The target is an HPF/RaiA family ribosome-associated protein from a Planctomycetaceae bacterium: MKINVHIDSSISSSASDLIHRRCSFAFSRFESSIDEVFVTLTDENGPRGGESIRCVVRIQISKRPDIIIHEQCDTFERAVGIAIERAAHQVARKINRRGFANATLRRGFIPTGIEAVPA

The starting binder is a nanobody, numbered sequentially along its chain: QVQLQESGGGLVQAGGSLRLSCAASGTLGGFTIMGWYRQAPGKERELVASILNGDGAIYADSVKGRFTISRDNAKNTVYLQMNSLKPEDTAVYYCAVEDFDRSWWSRIERYWGQGTQVTVSS

The predicted pose of the binder on its target:
Amino acid sequence: MKINVHIDSSISSSASDLIHRRCSFAFSRFESSIDEVFVTLTDENGPRGGESIRCVVRIQISKRPDIIIHEQCDTFERAVGIAIERAAHQVARKINRRGFANATLRRGFIPTGIEAVPA
Amino acid sequence: QVQLQESGGGLVQAGGSLRLSCAASGTLGGFTIMGWYRQAPGKERELVASILNGDGAIYADSVKGRFTISRDNAKNTVYLQMNSLKPEDTAVYYCAVEDFDRSWWSRIERYWGQGTQVTVSS
Repeated sequence: MKINVHIDSSISSSASDLIHRRCSFAFSRFESSIDEVFVTLTDENGPRGGESIRCVVRIQISKRPDIIIHEQCDTFERAVGIAIERAAHQVARKINRRGFANATLRRGFIPTGIEAVPA
Repeated sequence: QVQLQESGGGLVQAGGSLRLSCAASGTLGGFTIMGWYRQAPGKERELVASILNGDGAIYADSVKGRFTISRDNAKNTVYLQMNSLKPEDTAVYYCAVEDFDRSWWSRIERYWGQGTQVTVSS
């Protein structure tokens, strides 16, 4: 899983470490399904502050449409945390739905175990 | 290049409604974020609402339940339906479009409209 990070120059460089740690924690169990993770932090108001930090998370899942989440908060910590959490939830839902749908479509039944389990 | 054309602002009484439109002309890439920002006199520009390709909308707390963002992807147009307007909503409203592609880091473009005045009288 490749993690790509872009951060506006007005945002603390410590945001990169936070993003890498949060992505590793949130997405490591999906590593075989995720090709790339893109995280972009932008400061919409520059040095003036306010609820101006936007985090965009894009996740490329093999042979599936991308998952894209955006959040905007007053701090980069909140924007990153919420965006990555929502993205991980969406990944989990998409992967679980894909696995169930694929098994159902291939066999049309749900046995248990490989000697008795659906293909 | 992308050009933005905003419309739908004006003067309205408190409790009334307005609908803002912003049409993007030109070529956009694969994924876009469209949104509305506002700036009142003496205040910083703030996000009002932002929307992905037809879902995934976010709203400022001050407008949740009153404003609805939507978009028409065929027309590259974003809308802001503003209901239950308050004098505190008086501001210049700006359309913003952010264009993404598969190499989105080196290719993120952000476009701003000229702004449209919304004035809510008591």

Every structure and binding effect described here is computed rather than measured.

Q: Does L52S+G56F+R102Y reduce the binder's affinity for the target?

A: Yes, predicted affinity falls, so the starting design remains the incumbent, our best so far. In CDR2, L52 rests against target I68 and H70 and G56 grazes H70, while R102 in CDR3 grazes target R58. The variant has no reliable pose. Losing the leucine's packing may hurt, but the three effects cannot be separated.

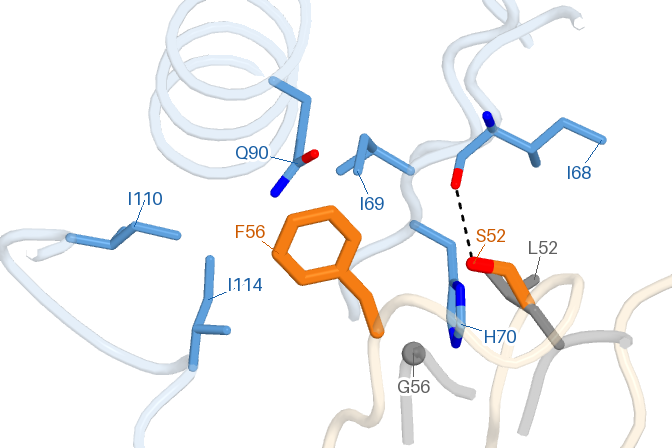
G56F and L52S near target I68 and H70, with old side chains gray, new ones orange and target residues blue. Each close-up shows one of several predicted models, with close polar atoms joined by dashes; a bond that most other predictions lack is treated as absent in the text.

Q: Imagine changing the incumbent only by D101N. How would affinity compare?

A: It is predicted to be lower. D101 in CDR3 has no stable target contact, and the neutral amide variant cannot be placed confidently, so contacts leave this loss unexplained.

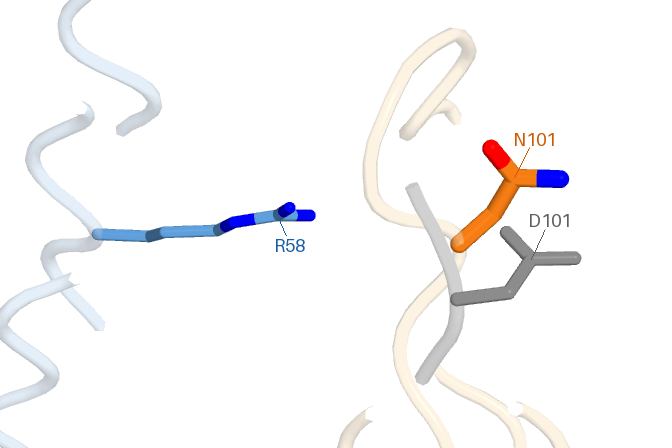
D101N near target R58.

Q: Is the F100Y variant predicted to be the better binder?

A: Yes, predicted better, and it becomes the incumbent. F100 in CDR3 only brushes target V56. Tyrosine also brushes target T40 and R54, and binder S50 gains a hydrogen bond to that arginine. The added hydroxyl may suit this partly polar patch.

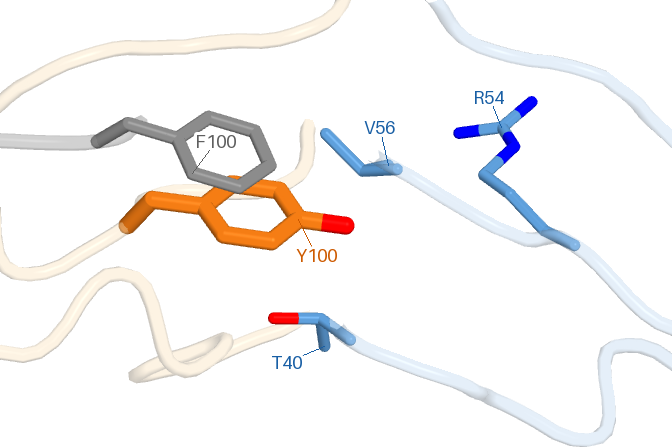
F100Y among target T40, R54 and V56.

Q: How does the S103T variant bind compared with the incumbent?

A: About equally in the prediction, so the incumbent stays. Either CDR3 side chain just grazes target F38. Binder Y37 loses its hydrogen bond to target Q72, and binder R110 its packing against target E44, at no apparent net cost.

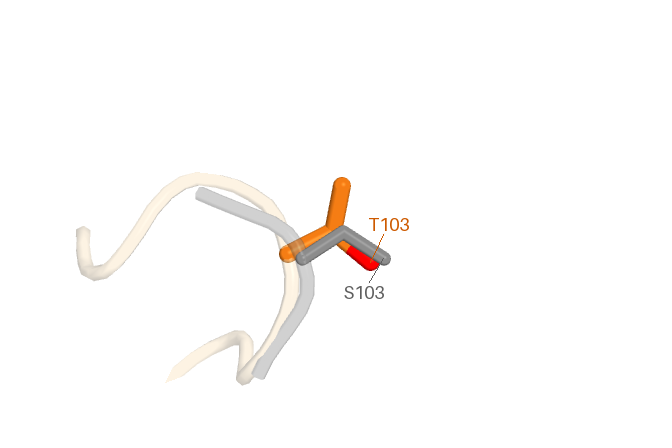
S103T, with no target residue close enough to draw.

Q: Does L28I+D101S+W104S reduce affinity?

A: Yes, modelled affinity drops. Position 28 in CDR1 has no lasting contact either way. In CDR3, S101 now brushes target R58, while S104 gives up the tryptophan's light touch on target F38. Contacts appear elsewhere, including a hydrogen bond from binder Y100's backbone to target R58, but binder R110 loses packing and a hydrogen bond with target E44. No single replacement can be blamed.

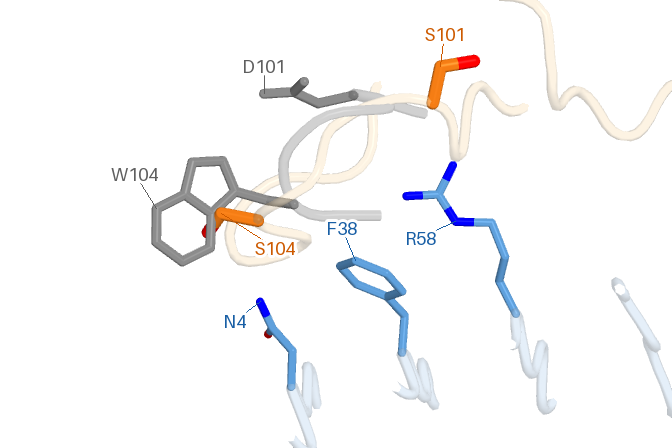
W104S and D101S near target N4, F38 and R58.

Q: Suppose the only difference is A57L. How would affinity compare?

A: Predicted affinity is far lower. A57 in CDR2 lightly touches target H70. A bulkier leucine might crowd this spot or disturb the loop, though there is no dependable pose to show it.

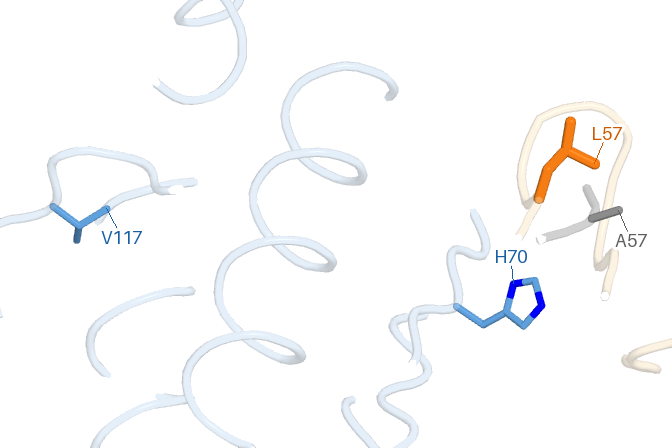
A57L near target H70 and V117.

Q: Is D55E+S103E+W104S predicted to make a better binder?

A: Yes, predicted better, and all three replacements carry forward. S104 trades the tryptophan's glancing contact with target F38 for a backbone hydrogen bond to target H6. E103 still brushes target F38 and now reaches R58, whose charge it complements. Position 55 in CDR2 still lacks a steady contact, and the backbone of framework R45 gains a hydrogen bond to target N45. W104S also appeared in a losing step, so credit belongs to the combination.

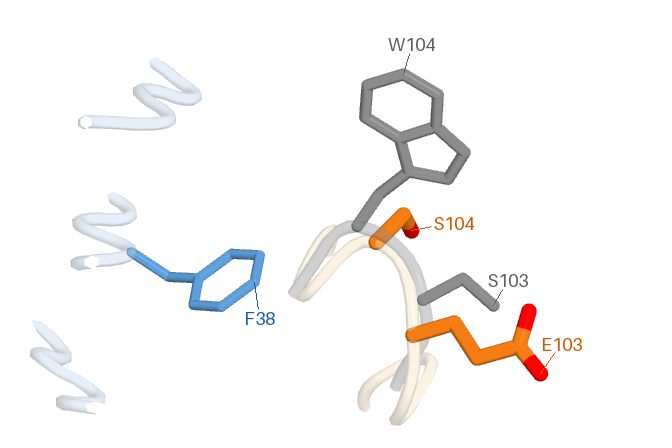
W104S and S103E near target F38.

Q: How does the S104R variant bind relative to this incumbent?

A: Much more weakly, by prediction. The backbone hydrogen bond to target H6 fades to a light touch, and binder R45 and S50 lose their backbone bonds to target N45 and H70. A long, positive side chain may unsettle this stretch of CDR3.

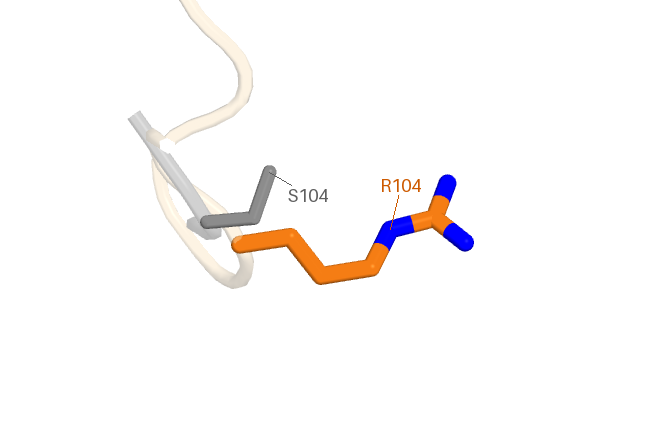
S104R, with no target residue within drawing range.

Q: Does E98R reduce affinity?

A: Yes, computed affinity falls sharply, and no convincing pose emerges. E98 in CDR3 packs against target R54 and forms a salt bridge with it, despite lying near the like-charged target E44. Reversing the charge probably turns that bridge into repulsion.

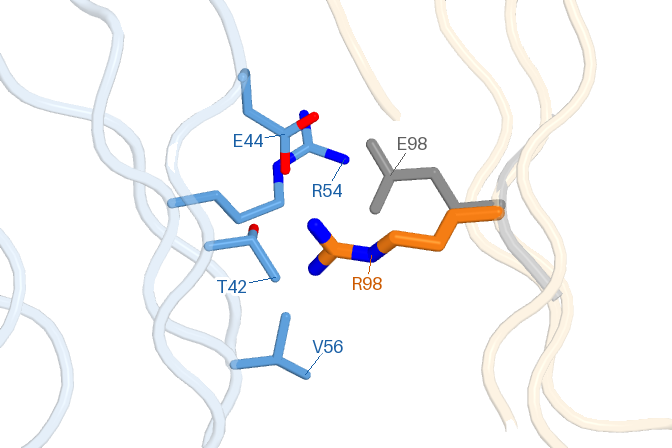
E98R overlaid on the incumbent's pose, near target E44 and R54.

Q: Picture the incumbent with I58F alone. How would affinity compare?

A: It is expected to be far lower. I58 in CDR2 lies against the target strand at H70 and E71. The variant's placement is uncertain, but a rigid aromatic ring may not fit where the branched chain does.

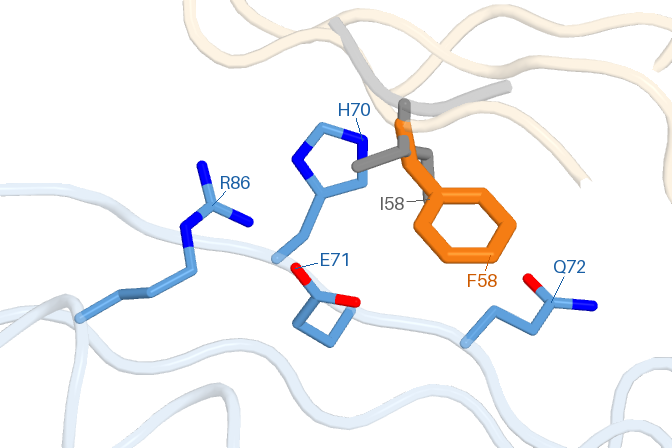
I58F near target H70, E71 and Q72.

Q: Is the I33E+S50L+L52T variant predicted to bind better?

A: No, predicted far worse, with no trustworthy pose. All three original residues pack around target H70. I33 in CDR1 also meets target V56, L52 meets target I68, and S50 in CDR2 hydrogen-bonds to target R54 and H70. Burying a charge, removing a hydroxyl or shortening a hydrophobic chain could each do harm.

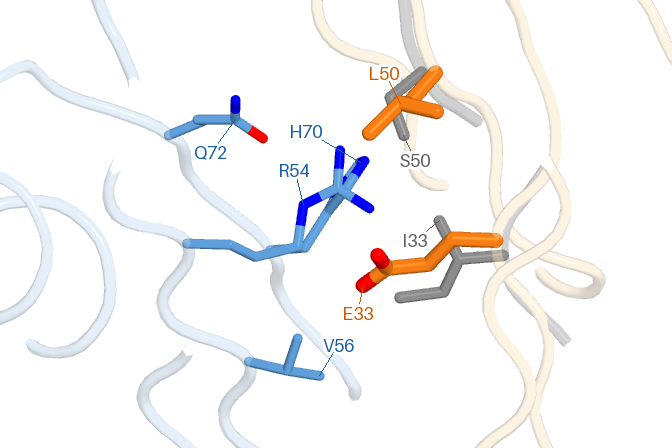
I33E and S50L overlaid on the incumbent's pose, near target R54, V56 and H70.

Q: How does the W105F variant bind beside the incumbent?

A: Predicted binding is about the same, and tryptophan stays. Phenylalanine loses target I68 but keeps this CDR3 position's packing against target F38, V56 and R58, plus its backbone hydrogen bond to target T40. The smaller aromatic seems sufficient.

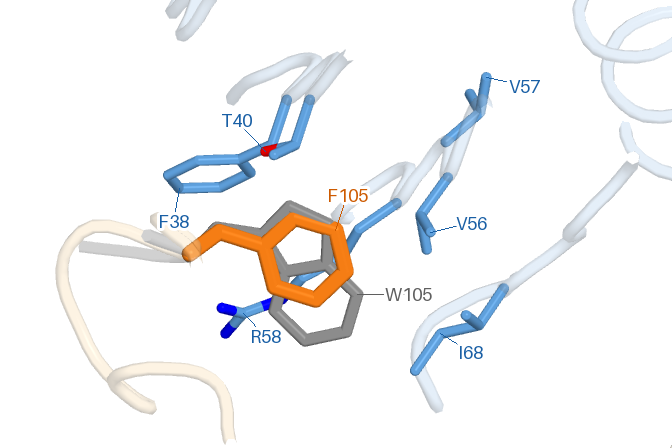
W105F among target F38, T40, V56, R58 and I68.

Q: Does I33L+R102Y+R107I reduce affinity?

A: Yes, the predicted drop is large, and the pose is unresolved. In the incumbent, I33 sits against target V56 and H70, R102's backbone bonds to target R58, and R107 in CDR3 lies against target T42 while forming a salt bridge with target E44. Isoleucine cannot supply that bridge, although the other replacements may matter too.

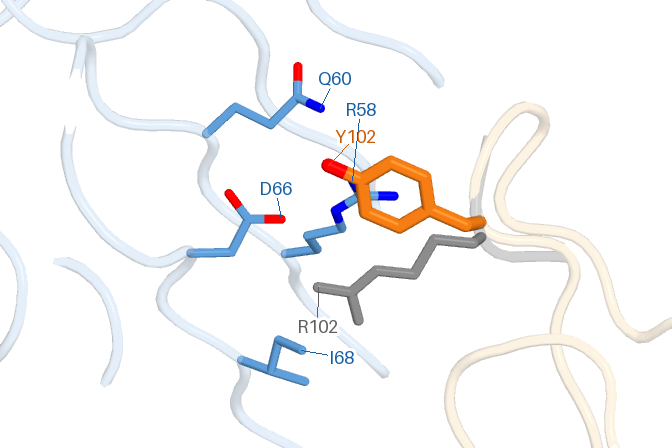
R102Y overlaid on the incumbent's pose, near target R58, Q60 and D66.

Q: Imagine R110K as the only change. How would affinity compare?

A: Predicted affinity is higher, giving a new incumbent. R110 in CDR3 holds target E44 through packing, a salt bridge and a hydrogen bond to its backbone. Lysine keeps the charge but scarcely reaches it, and binder R45 loses its bond to target N45. These thinner contacts do not explain the gain.

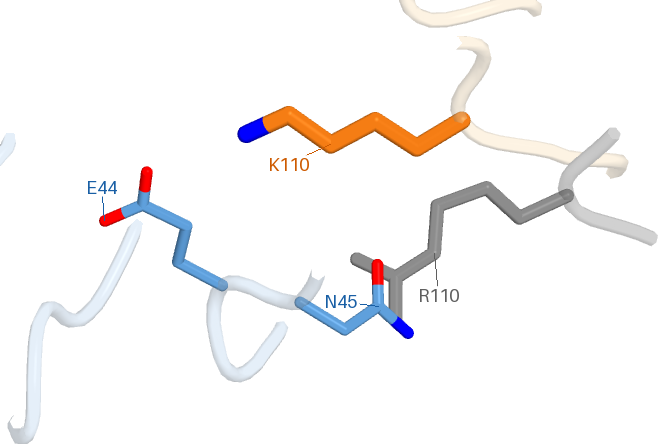
R110K near target E44 and N45.

Q: Is the I58V variant predicted to be the better binder?

A: No, predicted far worse. Valine keeps target H70 but loses E71, the pose shifts, and binder S50 loses its backbone bond to target H70. Together with I58F, this suggests a need for isoleucine's particular size and shape.

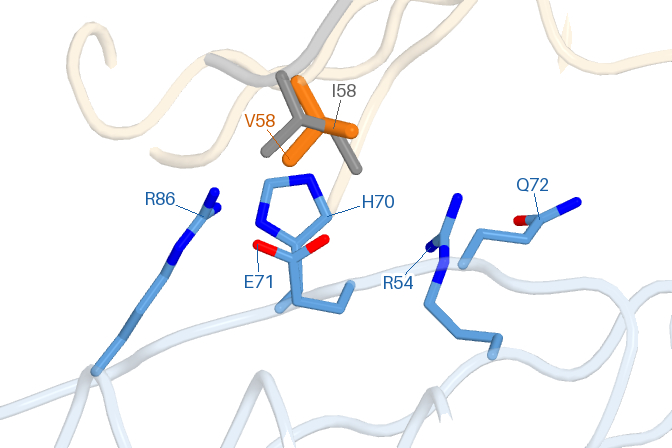
I58V near target H70, E71 and Q72.

Q: How does the Y100F variant bind compared with the incumbent?

A: Far more weakly, as modelled. Y100 by now packs against target T40 and V56, which phenylalanine merely brushes. A new hydrogen bond from binder Y37 to target R54 and a salt bridge from binder R107 to target D8 do not compensate. This reversal again points to the hydroxyl's value.

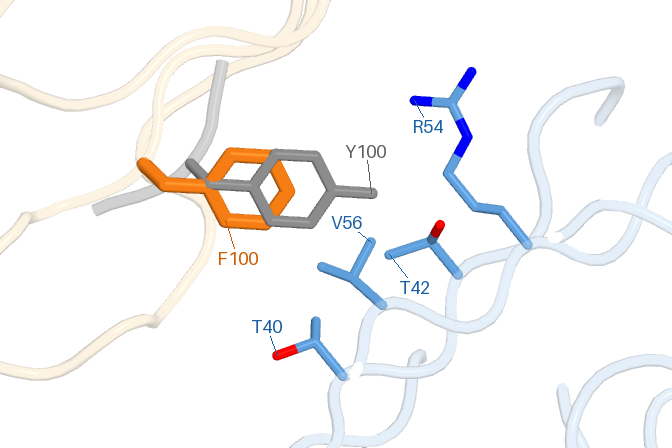
Y100F among target T40, R54 and V56.

Q: Does S50T reduce affinity?

A: Yes, predicted affinity drops steeply. Threonine keeps one hydrogen bond to target H70 but loses serine's backbone bond there and its bond to target R54. The pose shifts, binder Y37 bonds to that arginine, and binder Y100 loses its packing against target V56. There may be no room for an extra methyl.

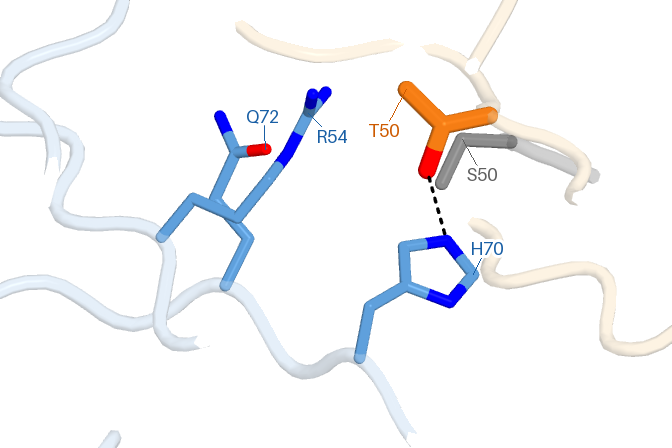
S50T near target R54, H70 and Q72.

Q: Suppose the replacement is S50R instead. How would affinity compare?

A: It is computed to be far lower, with no credible pose. Arginine would put bulk and positive charge where serine bonds to target R54 and H70. Every larger residue tried here accompanies a loss, consistent with a cramped site.

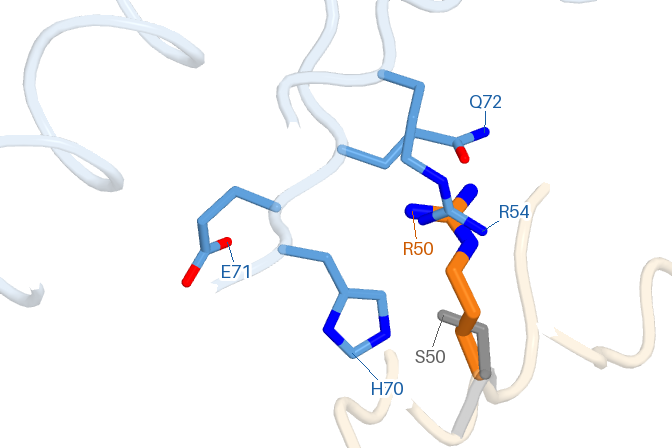
S50R overlaid on the incumbent's pose, near target R54 and H70.

The best design carries D55E+F100Y+S103E+W104S+R110K and is predicted to bind far better than the start, with moderate confidence in its interface: QVQLQESGGGLVQAGGSLRLSCAASGTLGGFTIMGWYRQAPGKERELVASILNGEGAIYADSVKGRFTISRDNAKNTVYLQMNSLKPEDTAVYYCAVEDYDRESWSRIEKYWGQGTQVTVSS

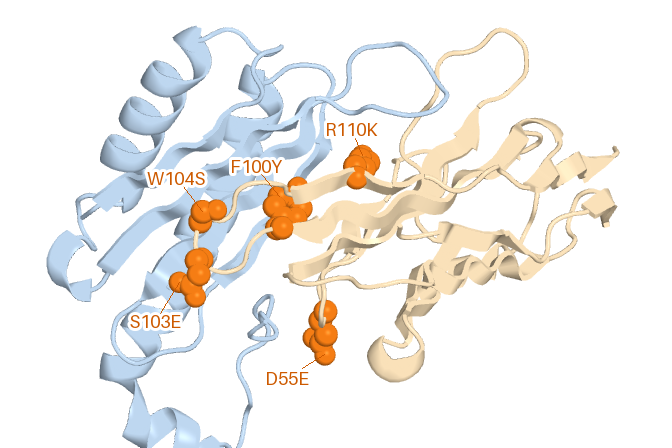
The final complex, with the target pale blue, the binder pale orange and the changed side chains as orange spheres.

What, then, does this target want? Around target I68, H70 and E71, the predictions favor closely fitting hydrophobic side chains at binder F31, I33, L52 and I58. They favor a small hydroxyl-bearing serine at binder position 50 and an acid at 98, both engaging target R54. Framework Y37 and L47 meet target Q72, though neither they nor F31 are tested.

In CDR3, the predictions favor tyrosine at 100 against target T40 and V56, and either tryptophan or phenylalanine at 105 against target F38 and R58. Backbone hydrogen bonds from binder 102, 104 and 105 add to the interface, as does R107's hold on target T42. Binder E55, E103 and S104 are favored as a set, and lysine over arginine at 110.

On the binder, the predictions argue against enlarging S50 or A57, resizing I58, placing arginine at 98 or 104, swapping D101 for asparagine, and removing the hydroxyl of Y100.